Scientist: A tryptophan sits in a loop beside several strands on our target, catechol 2,3-dioxygenase from Geodermatophilus. The target sequence is: MDVAVVSVPVSDQEAAVRFWTGTAGLQVLADAEFAPGVRWVQVGVLGAATSLSLVTWFERMPPGSLQGVVFEVDDVDAAYARLSAAGLRFEGPLTTEAWGRQAVFRDPDGNGFVLSGRAPR

The starting antibody Fv, with heavy (HC) and light (LC) chains each numbered sequentially, is: VH: QVQLPESGPRLVKPSETLSLTCSVSGESINIDADLWTWIRQHPGKGLEWIGNILPNGKAYYSPSLKTRLTISIDTSKNQFYLRLNSATAADTAVYYCARFLFEFDPRTFTYELSEVWGQGTTVTVSS VL: DIVMTQSPLSLPVTPGEPASISCRSSQSYLDSLGEDLLDWYLQKPGQSPQLLIYLASNRASGVPDRFSGSGSGTYFTLKISRVEAEDVGVYYCMQANSTGYTFGQGTKVEIK

Backbone model:
Amino acid sequence: MDVAVVSVPVSDQEAAVRFWTGTAGLQVLADAEFAPGVRWVQVGVLGAATSLSLVTWFERMPPGSLQGVVFEVDDVDAAYARLSAAGLRFEGPLTTEAWGRQAVFRDPDGNGFVLSGRAPR
Amino acid sequence: QVQLPESGPRLVKPSETLSLTCSVSGESINIDADLWTWIRQHPGKGLEWIGNILPNGKAYYSPSLKTRLTISIDTSKNQFYLRLNSATAADTAVYYCARFLFEFDPRTFTYELSEVWGQGTTVTVSS
Amino acid sequence: DIVMTQSPLSLPVTPGEPASISCRSSQSYLDSLGEDLLDWYLQKPGQSPQLLIYLASNRASGVPDRFSGSGSGTYFTLKISRVEAEDVGVYYCMQANSTGYTFGQGTKVEIK
């Protein structure tokens, strides 16, 4: 059993796509529109097992209510610098823990994400 | 098994409001990315889309009806509604509610469309 | 405004023989995956419409393989390889687009 899709509650799918592809550097994996206002949008890394769906329709998931999704990268210092230069705002500098280095960022609606890298051990 | 019975007055006088209810059973209308839809069929003619509504309450309307049309949803009653103001004889039709469901496969980026229709209710606007 | 034109409007058939219905839209409309947002419906006598084909060529669940859809852009075809008596009714094409849904005028299929 695998996690295929994580739903990210957003207020404006177009703005969310611009953030995830332009600022965060992900790719659009699917973008299907059945009718005005009915749009299925996924972003992620091509070939990765898990992607993000940018959703507007879950009553119990108001925009910005998702927290704690972790993006693991090989070189977290390089990624932090690159994303900062692209305009992504972190909630502070990378912090170092015994298990690794991390920083928190948010999308335009305030959903919370963690950029994380492996600890040297 | 999803069922979508339509209900409401069968006879409406000209200039009055045509009001219908779609009662959804076998599925909650507030959980999935379902599209809740009204379609009508004039006597001896083809199908015409009226509008649809998402569980979050946002509705989309046929441009030809938009100025007279309100579609609404009550997720606590598992119902959605059609109101068409200023009815005329041209609004005489069989009215259907329907659910459009997209079942997306995130691994293959394909989807299946499935639809469930109500049995239809005839509304006559007599003038 | 988008116009969907079906041909023929009336199609008398003999059971066991093939049938073909065409649909022409005034405007192409694709989803972001490049698929034609064109569906086919059957309304049997006294019943609600039922989906047969979606995205031009995909059979809906439970639809027999004697039904097939083809075409792209502005011209689409529904084929029935061997018509059965239960296939009588009115067939509609429908395009989903930026202003909603547009149905063709229907093709009445009936036994000769």
């Amino acid at each position: 059993m695998d996690v295929a899709v994580v739903s990210v509650p957003v207020s404006d799918q177009e703005a969310a796509v611009r953030f995830w592809t332009g600022t965060a550097g992900l790719q659009v994996l699917a973008d299907a529109e059945f009718a005005p206002g009915v749009r299925w949008v996924q972003v992620g890394v091509l070939g990765a097992a898990t992607s993000l769906s940018l959703v507007t329709w879950f009553e119990r998931m108001p925009p910005g209510s998702l927290q704690g999704v972790v993006f693991e990268v090989d070189d977290v210092d390089a990624a932090y610098a690159r994303l900062s230069a692209a305009g992504l705002r972190f909630e502070g500098p990378l912090t170092t823990e015994a298990w690794g280095r991390q920083a928190v960022f948010r999308d335009p609606d305030g959903n919370g994400f963690v950029l994380s890298g492996r600890a040297p051990r | 098994q999803v069922q979508l019975p339509e209900s409401g007055p069968r006879l409406v006088k000209p200039s009055e409001t045509l009001s219908l209810t779609c009662s959804v059973s076998g599925e909650s209308i507030n959980i999935d990315a379902d599209l809740w839809t009204w379609i009508r069929q004039h006597p001896g003619k083809g199908l015409e889309w009226i509008g649809n509504i998402l569980p979050n309450g946002k509705a989309y309307y046929s441009p030809s009806l938009k100025t007279r049309l309100t579609i609404s949803i009550d997720t606590s009653k598992n119902q959605f509604y059609l109101r068409l103001n200023s009815a005329t004889a041209a609004d005489t039709a069989v009215y259907y509610c329907a659910r459009f469901l997209f079942e997306f496969d995130p691994r293959t980026f394909t989807y299946e469309l499935s639809e469930v229709w109500g049995q239809g209710t005839t509304v006559t606007v007599s003038s | 405004d988008i116009v969907m034109t079906q041909s023929p409007l009336s199609l008398p058939v003999t059971p066991g023989e093939p049938a073909s219905i065409s649909c022409r839209s005034s405007q192409s409309y694709l989803d972001s995956l490049g698929e034609d947002l064109l569906d086919w419906y059957l309304q049997k006598p006294g019943q609600s419409p039922q989906l047969l084909i979606y995205l031009a060529s995909n059979r809906a669940s439970g639809v027999p393989d004697r039904f097939s859809g083809s075409g792209s852009g502005t011209y689409f075809t529904l084929k029935i390889s061997r018509v059965e008596a239960e296939d009588v009714g009115v067939y509609y094409c429908m395009q989903a687009n930026s202003t909603g849904y547009t149905f063709g005028q229907g093709t009445k299929v009936e036994i000769k």

Colleague: Every structure and binding outcome here is computed, not measured. The starting design has no reliable placement on the target. Each candidate is compared with the template, the best design so far.

Scientist: How does HC N30G compare with the start?

Colleague: It is predicted to outperform it and becomes the template. Gly30, in CDR-H1, makes no consistent target contact, so the benefit may come from glycine's backbone freedom.

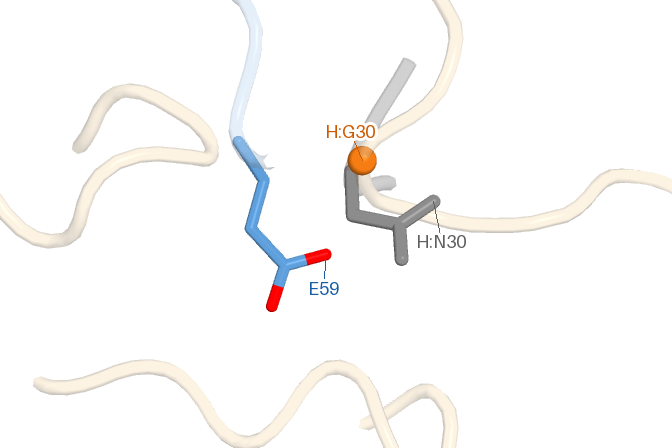
HC N30G near target Glu59, with the old side chain gray, the new orange and target residues blue. Dashes in these pictures mark polar contacts in a single prediction; some don't hold up in repeat predictions, and the text doesn't count them.

Scientist: Is HC F109V/LC G100L likely to hurt?

Colleague: No, predicted binding is about the same, and the template stays. In CDR-H3, Phe109 rests against target Leu29, Ala30 and Gln42, while valine keeps only Ala30. LC position 100 grazes target Pro36 either way. New contacts, including HC Phe104 against target Val38, may compensate.

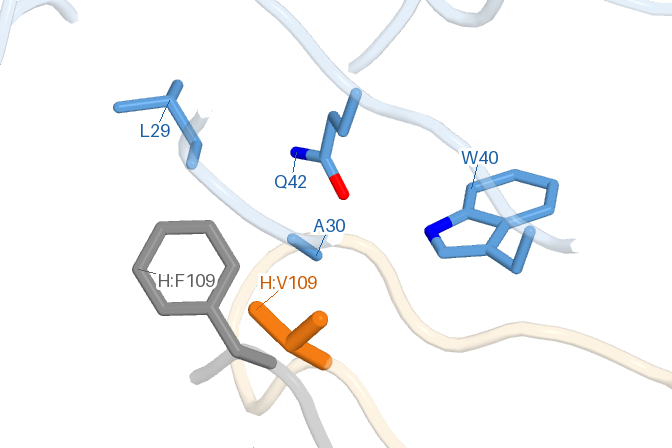
HC F109V with target Leu29, Ala30, Trp40 and Gln42.

Scientist: Is LC T99S a poorer binder?

Colleague: No, it is modelled as equivalent and isn't kept. Neither side chain at this CDR-L3 position steadily engages the target.

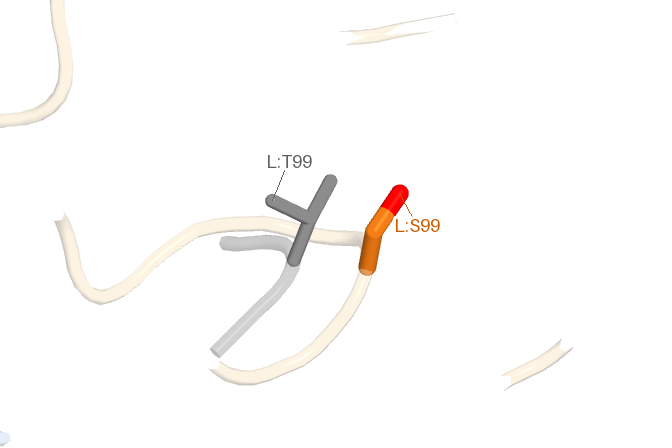
LC T99S, with no target residue close enough to draw.

Scientist: HC I31F/Y111V: good idea or bad?

Colleague: Good, predicted affinity rises, and both swaps carry forward. HC position 31 still skims target Phe58, and HC 111 still lies against target Phe34. LC Leu55 now reaches that Phe34 too, perhaps because valine leaves room, but neither swap can be credited alone.

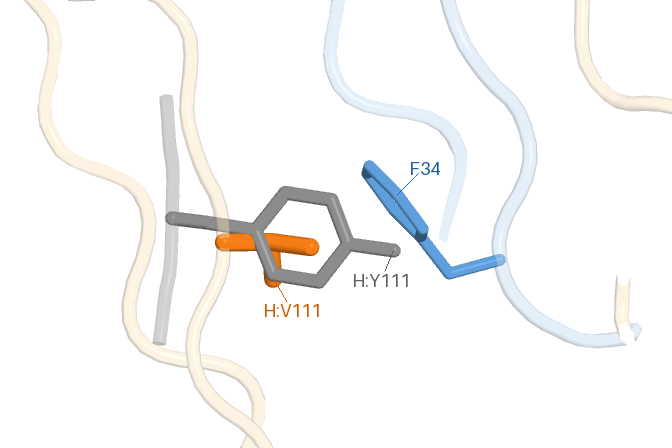
HC Y111V with target Phe34.

Scientist: How does HC N52V/F109T compare with the template?

Colleague: It falls far short in prediction and is dropped. HC position 52 loses its slight contact with target Pro36, and HC Thr109 merely brushes target Leu29. HC Pro106 also loses its backbone hydrogen bond to target Gln42. Polar threonine may suit this patch less than valine does, though N52V could be responsible.

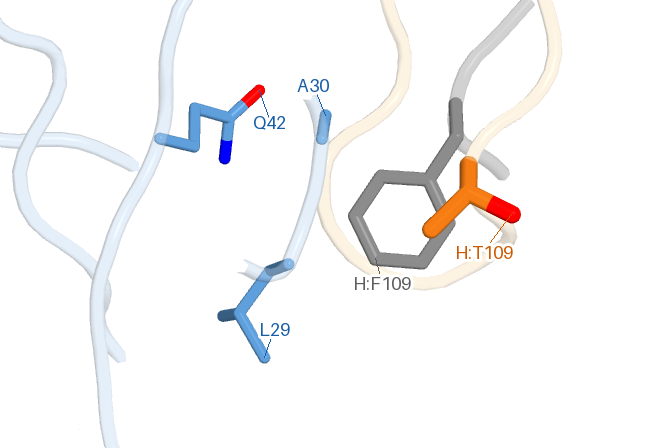
HC F109T with target Leu29, Ala30 and Gln42.

Scientist: Is HC A33Y/V111E likely to hurt?

Colleague: Yes, the predicted loss is large, so the template stays. HC Ala33 normally sits against target Trp57, and HC Val111 against target Phe34, but this candidate has no dependable bound structure. Tyrosine might crowd the interface, or glutamate might bury a charge against an aromatic ring.

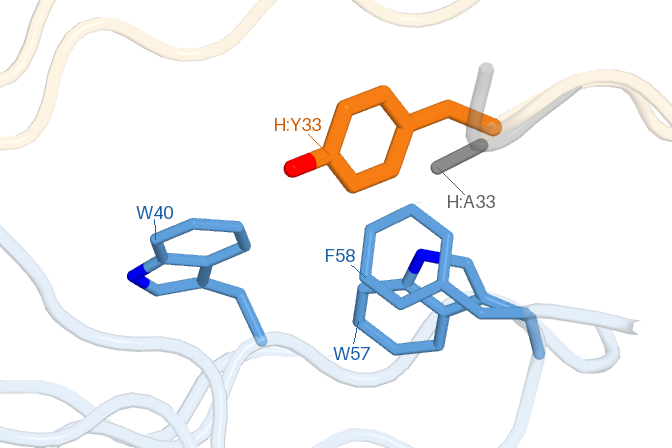
HC A33Y with target Trp40, Trp57 and Phe58.

Scientist: Is HC P55S/LC G100T a poorer binder?

Colleague: No, it is predicted to bind better and becomes the template. Both positions keep only glancing contacts, HC 55 with target Trp57 and Glu59, and LC 100 with target Pro36. Target Trp57 gains HC Phe104 but loses HC Leu54 and Asn56, while LC Tyr29 gains a hydrogen bond to target Glu33. The benefit seems indirect and can't be assigned to either swap.

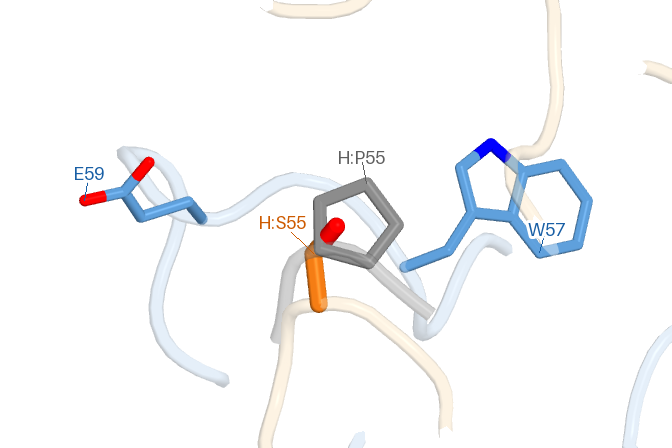
HC P55S with target Trp57 and Glu59.

Scientist: HC F109W: good idea or bad?

Colleague: Bad, predicted binding drops sharply, and phenylalanine stays. It nestles among target Leu29, Ala30, Trp40 and Gln42, whereas the tryptophan candidate can't be placed reliably. The larger ring may not fit.

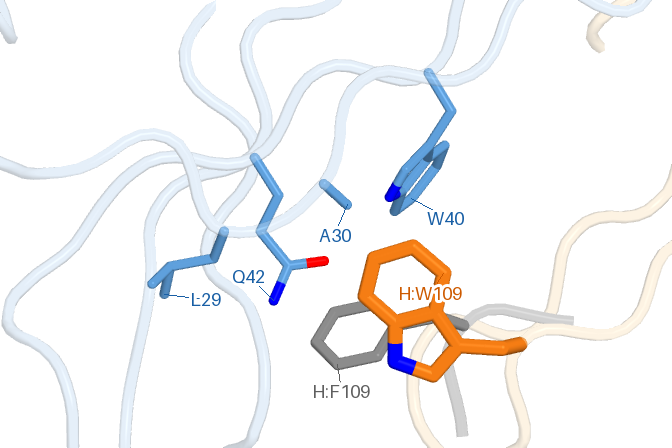
HC F109W with target Leu29, Ala30, Trp40 and Gln42.

Scientist: How does LC E35F compare?

Colleague: It is predicted to beat the template and replaces it. This CDR-L1 glutamate hardly reaches target Phe34, while phenylalanine presses against both it and target Ala32. A nonpolar ring plausibly suits those neighbours better than a charge. HC Asn52 also gains a hydrogen bond to target Pro36's backbone.

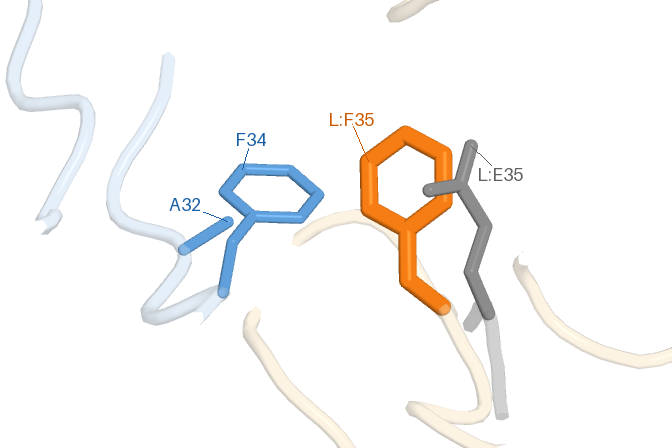
LC E35F with target Ala32 and Phe34.

Scientist: Would HC L35I hurt?

Colleague: Yes, it is expected to, so leucine stays. Both side chains meet target Val38 from CDR-H1, but HC Glu27 loses its salt bridge to target Arg60, and HC Phe31 leaves target Val5. Other contacts appear, so the cause is unclear, though branching nearer the backbone may shift the loop.

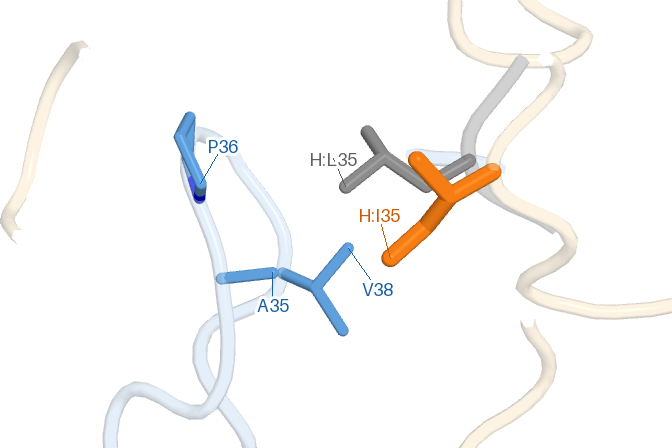
HC L35I with target Ala35, Pro36 and Val38.

Scientist: Is LC N97E a poorer binder?

Colleague: Yes, poorer in prediction, and it is set aside. In CDR-L3, asparagine lightly touches target Ala35 and Pro36, and glutamate only Pro36. HC Asn52 loses its hydrogen bond to that proline's backbone, which may explain the decline.

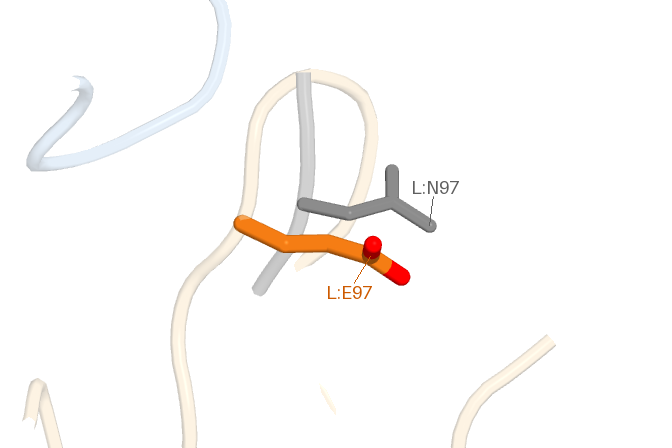
LC N97E, with no target residue near enough to show.

Scientist: LC S98V: good idea or bad?

Colleague: Bad, modelled binding drops, so serine stays. It skirts target Glu33, Ala35, Pro36 and Gly37, while valine leans on Glu33 alone. A nonpolar group may be a poor neighbour for that acid.

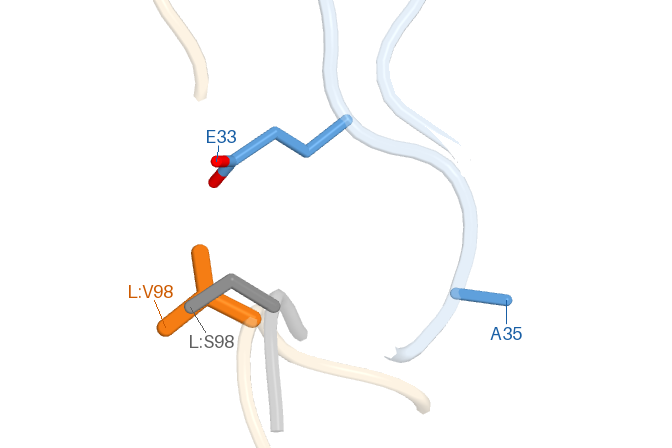
LC S98V with target Glu33 and Ala35.

Scientist: How does HC G30V/LC Y29P compare?

Colleague: Its predicted affinity falls short, and neither swap is kept. HC position 30 grazes target Phe58 either way. LC Tyr29 rests on target Glu33 and hydrogen-bonds to it, while proline does neither. That loss could matter, as could stiffening either loop.

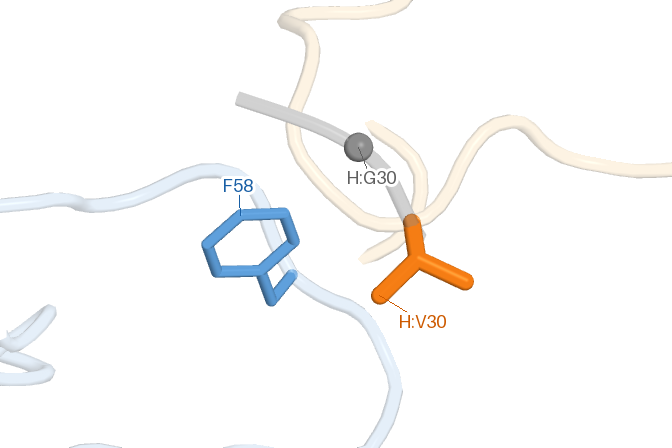
HC G30V with target Phe58.

Scientist: Is HC D32A/LC D31N likely to hurt?

Colleague: No, it is predicted to help, and both swaps are kept. HC Ala32 preserves the backbone hydrogen bond to target Trp57. LC Asn31 stays against target Ala32 and adds a hydrogen bond to target Glu33's backbone, although LC Tyr29 loses its bond to that residue. Asparagine can donate a hydrogen bond where aspartate cannot, and removing negative charges may suit this acidic site, but the swaps' effects aren't separated.

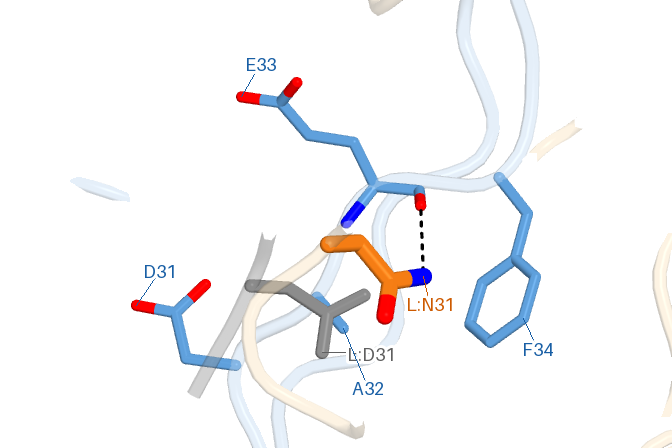
LC D31N with target Asp31, Ala32, Glu33 and Phe34.

Scientist: Which design is best overall?

Colleague: That candidate, which is predicted to bind far better than the start. It carries HC N30G/I31F/D32A/P55S/Y111V and LC D31N/E35F/G100T: VH: QVQLPESGPRLVKPSETLSLTCSVSGESIGFAADLWTWIRQHPGKGLEWIGNILSNGKAYYSPSLKTRLTISIDTSKNQFYLRLNSATAADTAVYYCARFLFEFDPRTFTVELSEVWGQGTTVTVSS VL: DIVMTQSPLSLPVTPGEPASISCRSSQSYLNSLGFDLLDWYLQKPGQSPQLLIYLASNRASGVPDRFSGSGSGTYFTLKISRVEAEDVGVYYCMQANSTTYTFGQGTKVEIK

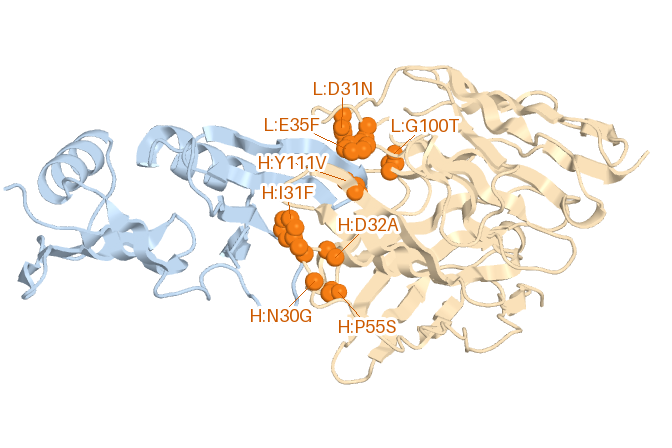
The final complex, with the target pale blue, the binder pale orange and side chains that differ from the start as orange spheres.

Scientist: What does this target want from a binder?

Colleague: The predictions favor nonpolar cover for target Phe34, Val38, Trp40 and Trp57. HC Phe102, Phe104 and Val111 surround target Phe34, along with LC Leu33, Phe35, Leu37 and Leu55. HC Phe31 and Phe109 meet target Trp40, small HC Ala33 fits against target Trp57, and HC Leu35 against target Val38.

They also favor neutral polar groups that bond to the target's backbone, notably HC Asn52 and Asn56 and LC Asn31, with glycine retained at HC 30. They disfavor tryptophan at HC 109, isoleucine at HC 35, glutamate at LC 97 and valine at LC 98. HC N52V/F109T, HC A33Y/V111E and HC G30V/LC Y29P are disfavored as pairs, with individual blame unresolved.